Biochemist: The target is a ClpS core domain-containing adaptor protein from a marine metagenome, possibly just one domain of it, and the design is a 63-residue minibinder.

Target: MEIVIETPQIQDPKRHVKVRPKIKKPNLFAVILVNDNFTTMEFVIYILKTIFEKSDEEAMAIMLNVHQKGKGTAGVYPFQIAEQKAYETKMAAQANEYPLQVELDEIDT

Starting binder: SSIDKKREEYEERIVILIEWVKELIERMKNGGGDSEENERKESLIIIAIKMIIKLIKKIEEQQ

Structure prediction before any mutation:
Amino acid sequence: MEIVIETPQIQDPKRHVKVRPKIKKPNLFAVILVNDNFTTMEFVIYILKTIFEKSDEEAMAIMLNVHQKGKGTAGVYPFQIAEQKAYETKMAAQANEYPLQVELDEIDT
Amino acid sequence: SSIDKKREEYEERIVILIEWVKELIERMKNGGGDSEENERKESLIIIAIKMIIKLIKKIEEQQ
């Protein structure tokens, strides 16, 4: 674990302390839906509207990305939220007996 | 060219949507579905048709 602020870190002991806190911007994660041959287009739209709160048009466009390009971004969130939404999606898919796969991709800013 | 690839993507989306609309209409015609399920299919068909129209306009704008 990096020490970021608690004690000023001196990398050159002959200089006065320059506090260089390692302020991490929260990294964002894309929640990715992966195409398969069994999950219906209707179910993908249902997931996008309910879990990811997309409009009808947004959900349709994302579903087309999944079908046409093999993968589609359902949304972009801080890690904790992205992980929760991926879990909810996996549970909803399992409850409906769909093999829908969900991936998390870190977005490097 | 990248313009040709983008037009091909739009055309492929149009085909996907048309085939899906046809499937939705067929399932509604065969009956058996409840009223709520048919209303949802109708809503999806309308949204799909609107997107088909937008895609056609995007193809026309490339030329």

What is the site like?

Structural biologist: It is a helical surface where the target's Met41, Ile45, Met60, Met63 and Leu64 form a hydrophobic patch. Its polar neighbours include Glu42, Asp56, Asn65, Gln68 and Lys69. Two binder helices lie against it. All the structures and outcomes we discuss are computed predictions, with nothing measured at the bench.

Biochemist: I'm tempted to drop L17F from the panel. Would I miss a better binder?

Structural biologist: No, drop it; predicted binding falls sharply. Leu17, on the binder's first helix, rests against the target's Met60 and Leu64. With phenylalanine there, no reliable bound arrangement emerges. The rigid ring may be too bulky for that space.

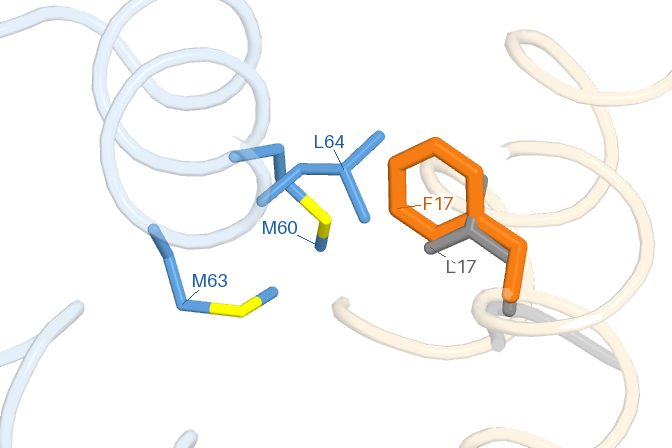
L17F near the target's Met60, Met63 and Leu64, with the old side chain gray, the new one orange and target residues blue. In every panel, a dashed line is a polar contact in that particular model; the description keeps to bonds found in a majority of the models.

Biochemist: After R27Q, how well does it bind?

Structural biologist: Better than before, by prediction, so this becomes the current lead. Arg27, on the first helix, forms a salt bridge with the target's Glu42, which glutamine only grazes. The binder's Lys41 takes up that pairing instead, while its Trp20 loses a hydrogen bond to Glu42 and its Met51 leaves the target's Ala61. Lysine may be a better-placed partner for the acid, though the contacts don't settle it.

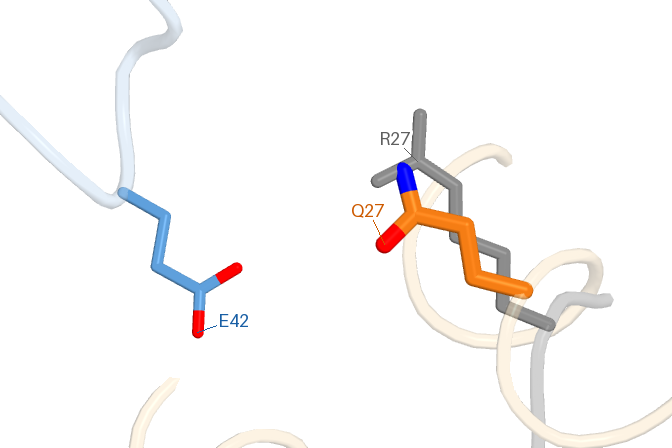
R27Q beside the target's Glu42.

Biochemist: Is M28I predicted to improve on the current lead?

Structural biologist: No, it is roughly equal, so Met28 stays. Neither side chain makes lasting contact with the target from this first-helix position, which probably explains the indifference.

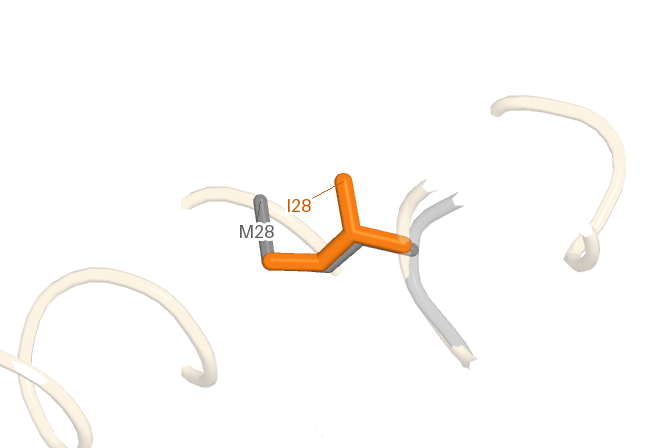
M28I, with no target residue close enough to be drawn.

Biochemist: Does R13K undermine what the current lead does well?

Structural biologist: No, it builds on it, with better predicted binding, and the current lead now carries R27Q and R13K. Arg13, on the first helix, lies against the target's Leu64 and hydrogen-bonds to Asn65 and Gln68. Lysine keeps the Leu64 and Asn65 contacts and packs against Gln68 instead, while the binder's Met51 regains the target's Ala61. Both side chains put positive charge near the target's Lys69, so I suspect the slimmer one simply fits better.

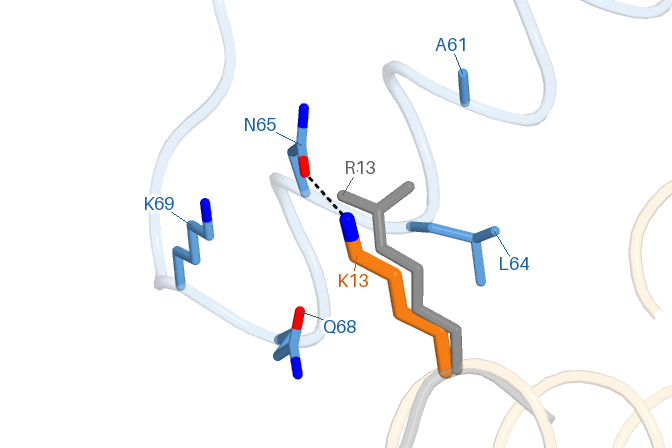
R13K among the target's Ala61, Leu64, Asn65, Gln68 and Lys69.

Biochemist: Would leaving out I47T cost me a better binder?

Structural biologist: No, it is predicted to bind about the same, and Ile47 stays. On the second helix, isoleucine and threonine both sit against the target's Asp56 and Met60, and the variant also brings the binder's Ala48 against Met60. This partly polar spot seems to accept a smaller side chain with a hydroxyl.

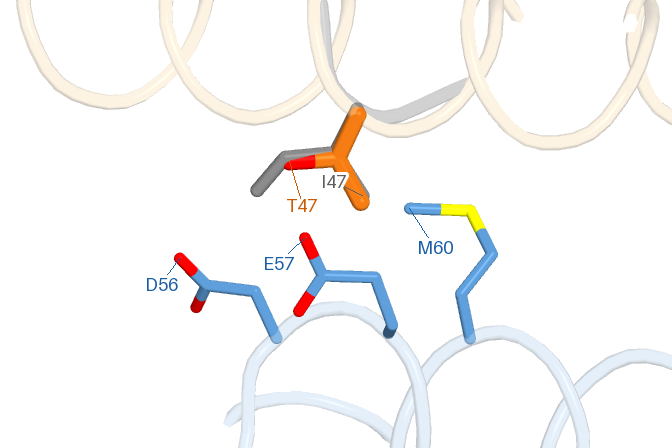
I47T next to the target's Asp56, Glu57 and Met60.

Biochemist: How does the binder fare with E12D?

Structural biologist: About as well as the current lead, by prediction, so we keep Glu12. It reaches from the first helix to hydrogen-bond with the target's Gln68, which the shorter aspartate scarcely reaches. The binder's Met51 also picks up the target's Glu57. Either the hydrogen bond is worth little or that contact offsets its loss.

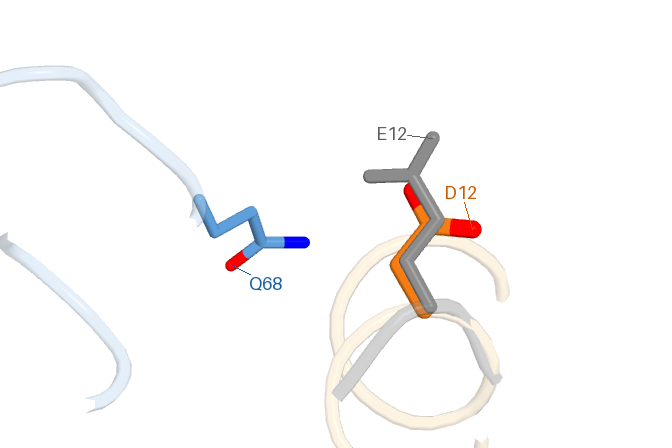
E12D facing the target's Gln68.

Biochemist: Is W20F an improvement against this target?

Structural biologist: No, it is a predicted step backward, and Trp20 stays. From the first helix, tryptophan spans the target's Met41, Glu42, Met60 and Met63. Phenylalanine keeps Met41 and Glu42 and adds Ile45, but loses Met60 and Met63. The binder's second helix gains some packing, while its Lys13 loses the bond to the target's Asn65 and its Leu24 leaves Glu42. The smaller ring apparently cannot cover the patch, and the interface rearranges.

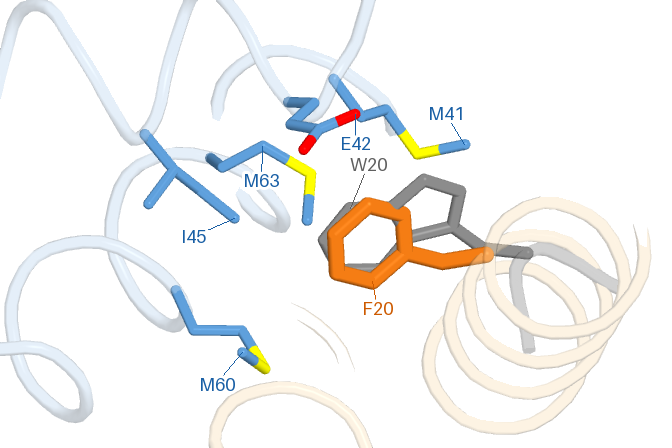
W20F against the target's Met41, Glu42, Ile45, Met60 and Met63.

Biochemist: Does M51L weaken the current lead?

Structural biologist: Yes, predicted binding declines, so Met51 stays. It extends from the second helix onto the target's Met60 and Ala61. Leucine holds only Met60, and new contact between that residue and the binder's Ala48 doesn't compensate. Methionine's longer, flexible chain probably provides useful reach.

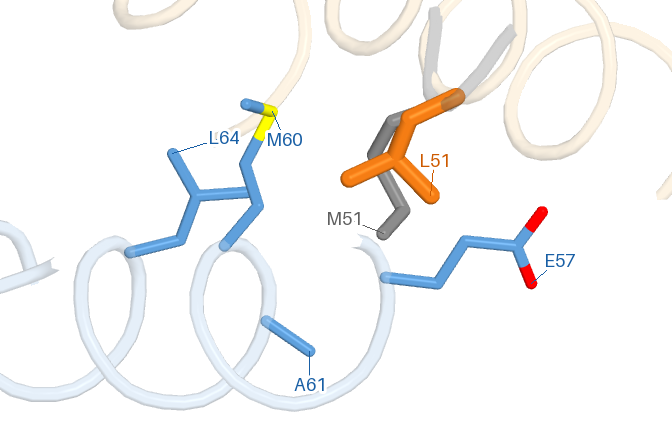
M51L near the target's Glu57, Met60, Ala61 and Leu64.

Biochemist: Suppose I drop K13Q. Am I passing up a better binder?

Structural biologist: No, predicted binding is about the same, and we keep Lys13. Glutamine still lies against the target's Leu64 and Gln68, but hydrogen-bonds to Gln68 in place of Asn65. It also removes the like charge near Lys69. A positive charge therefore seems unnecessary here.

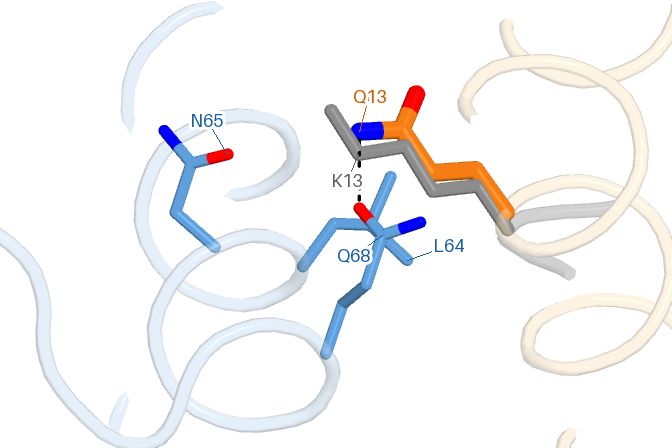
K13Q beside the target's Leu64, Asn65 and Gln68.

Biochemist: After I47L, how well does it bind?

Structural biologist: Probably about as well as before, the prediction says, so Ile47 remains. Leucine makes the same contacts with the target's Asp56 and Met60. Elsewhere, the binder's Trp20 regains its hydrogen bond to Glu42, while its Leu17 slips off Met60. As with threonine, the exact shape at position 47 seems to matter little.

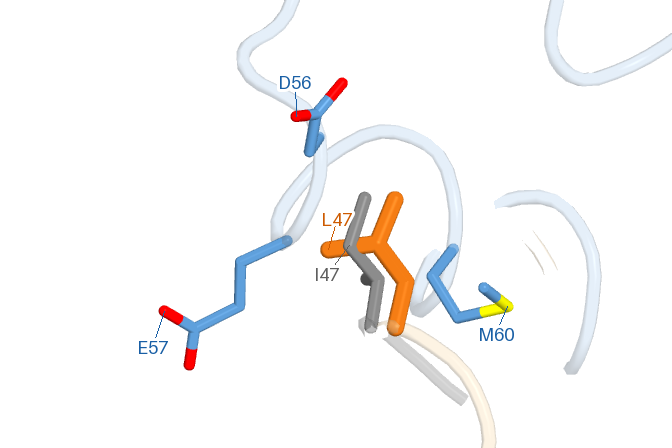
I47L next to the target's Asp56, Glu57 and Met60.

Biochemist: Is L17M expected to beat the current lead?

Structural biologist: No, it is a step backward in predicted binding, and we retain Leu17. Methionine touches the same target residues, Met60 and Leu64, so the contacts alone don't explain the loss. Taking phenylalanine into account too, I infer that the space suits leucine's compact, branched shape.

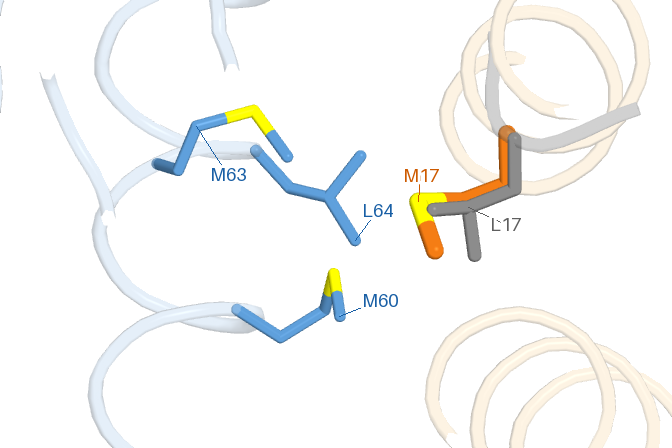
L17M near the target's Met60, Met63 and Leu64.

Biochemist: Does A48L undercut what the current lead does?

Structural biologist: Yes, predicted binding is far worse, so Ala48 stays. This second-helix alanine only brushes the target's Met60, and with leucine the complex has no dependable predicted arrangement. Such light contact might look like room to fill, but a larger side chain probably crowds Met60 or the binder's own helices.

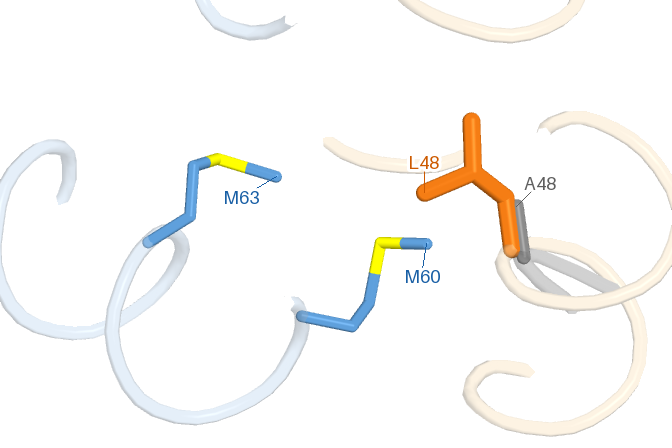
A48L laid onto the earlier design's pose, near the target's Met60 and Met63.

Biochemist: If I strike W20M from the panel, do I lose a better binder?

Structural biologist: No, strike it; predicted binding drops steeply, and we keep Trp20. Methionine retains the target's Met41 and Met60 and adds Ile45, but gives up Glu42 and Met63. The binder's Met51 gains the target's Glu57, to no avail. Both replacements at position 20 lose Met63, and the one without a ring fares worse, which suggests that a broad aromatic face matters.

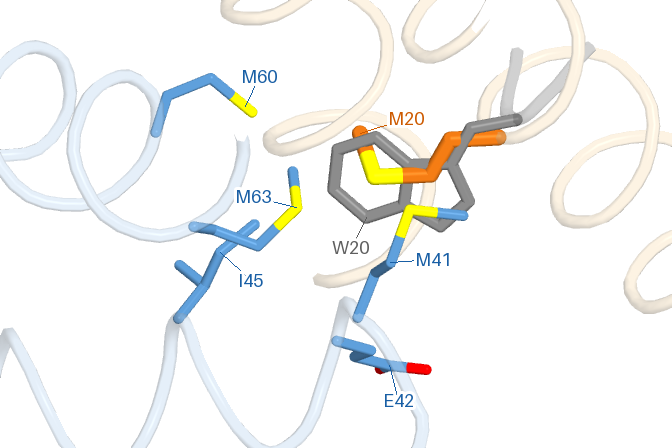
W20M against the target's Met41, Glu42, Ile45, Met60 and Met63.

Biochemist: How well does it bind with I16L?

Structural biologist: Less well than the current lead, by prediction, so Ile16 stays. This first-helix isoleucine nestles among the target's Met41, Leu64, His67 and Gln68, whereas leucine keeps only His67. The two are the same size, so branching close to the backbone is probably what puts isoleucine's bulk in the right place.

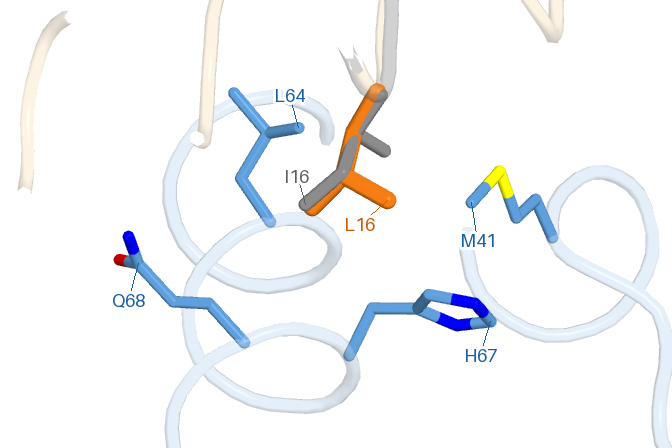
I16L among the target's Met41, Leu64, His67 and Gln68.

Biochemist: Is K13E a predicted improvement on the current lead?

Structural biologist: No, it is a large step backward, and Lys13 remains. Glutamate still rests on the target's Leu64 and Gln68, but loses the hydrogen bond to Asn65 and gains no salt bridge with Lys69. Glutamine tolerates losing that bond, though it makes another. The likely cost is a negative charge held against Leu64 without a partner, although the contacts don't fully explain so large a fall.

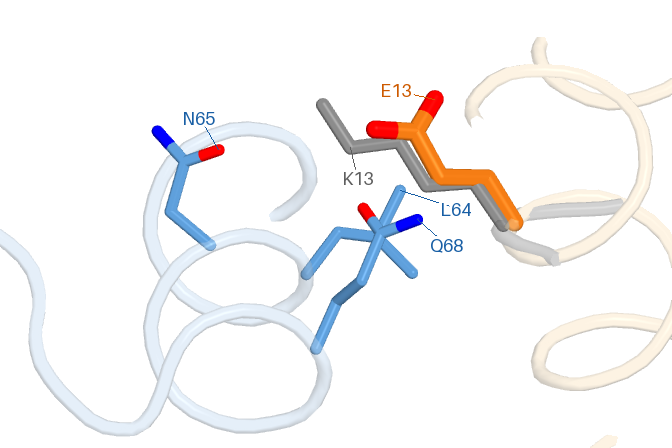
K13E beside the target's Leu64, Asn65 and Gln68.

Biochemist: Does L44F undermine the current lead?

Structural biologist: Yes, it is predicted to bind less well, so we keep Leu44. This second-helix leucine lies against the target's Glu42. Phenylalanine adds contact with Ile45, but the binder's Leu24 loses its packing on Glu42 and its Lys41 loses the salt bridge. The ring seems to gain its own contact at its neighbours' expense.

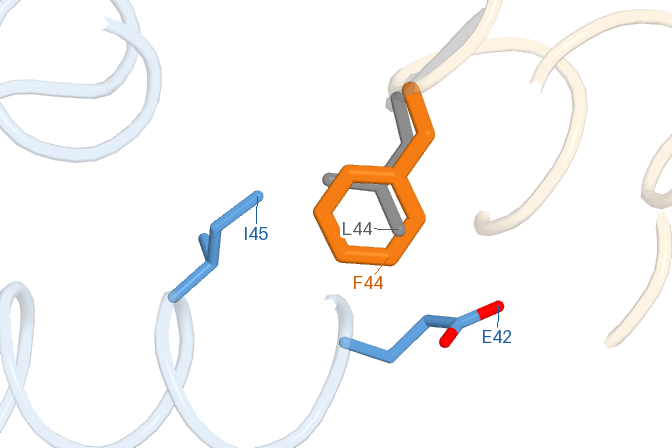
L44F near the target's Glu42 and Ile45.

Biochemist: Which candidate comes out best overall?

Structural biologist: The one carrying R27Q and R13K. It is predicted to bind better than the starting design, with a confidently modelled interface.

Final binder: SSIDKKREEYEEKIVILIEWVKELIEQMKNGGGDSEENERKESLIIIAIKMIIKLIKKIEEQQ

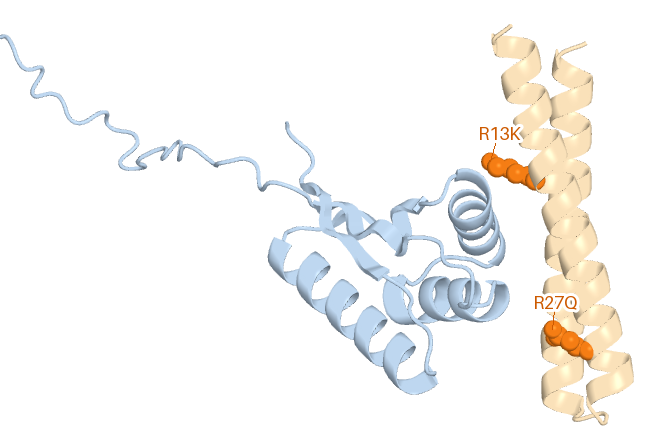
The final complex, with the target pale blue, the binder pale orange and the side chains that differ from the start as orange spheres.

Biochemist: So what does this target want from a binder?

Structural biologist: The predictions favor a closely fitted hydrophobic face over the target's methionines and Leu64. On the binder, that means broad, aromatic Trp20, branched Ile16 and Leu17, long Met51 and small Ala48.

Around the target's Glu42, they favor glutamine over arginine at binder position 27, with the binder's Arg40 and Lys41 supplying salt bridges and its Leu24 and Leu44 packing alongside. At binder position 13, lysine or glutamine suits the surface around the target's Leu64 and Gln68. Binder positions 12, 28 and 47 tolerate the changes tried.

The predictions argue against extra bulk at binder positions 17, 44 and 48, a smaller side chain at 20, and glutamate at 13. Even mild hydrophobic swaps at 16, 17 and 51 lower predicted binding, so shape appears to count as much as hydrophobicity.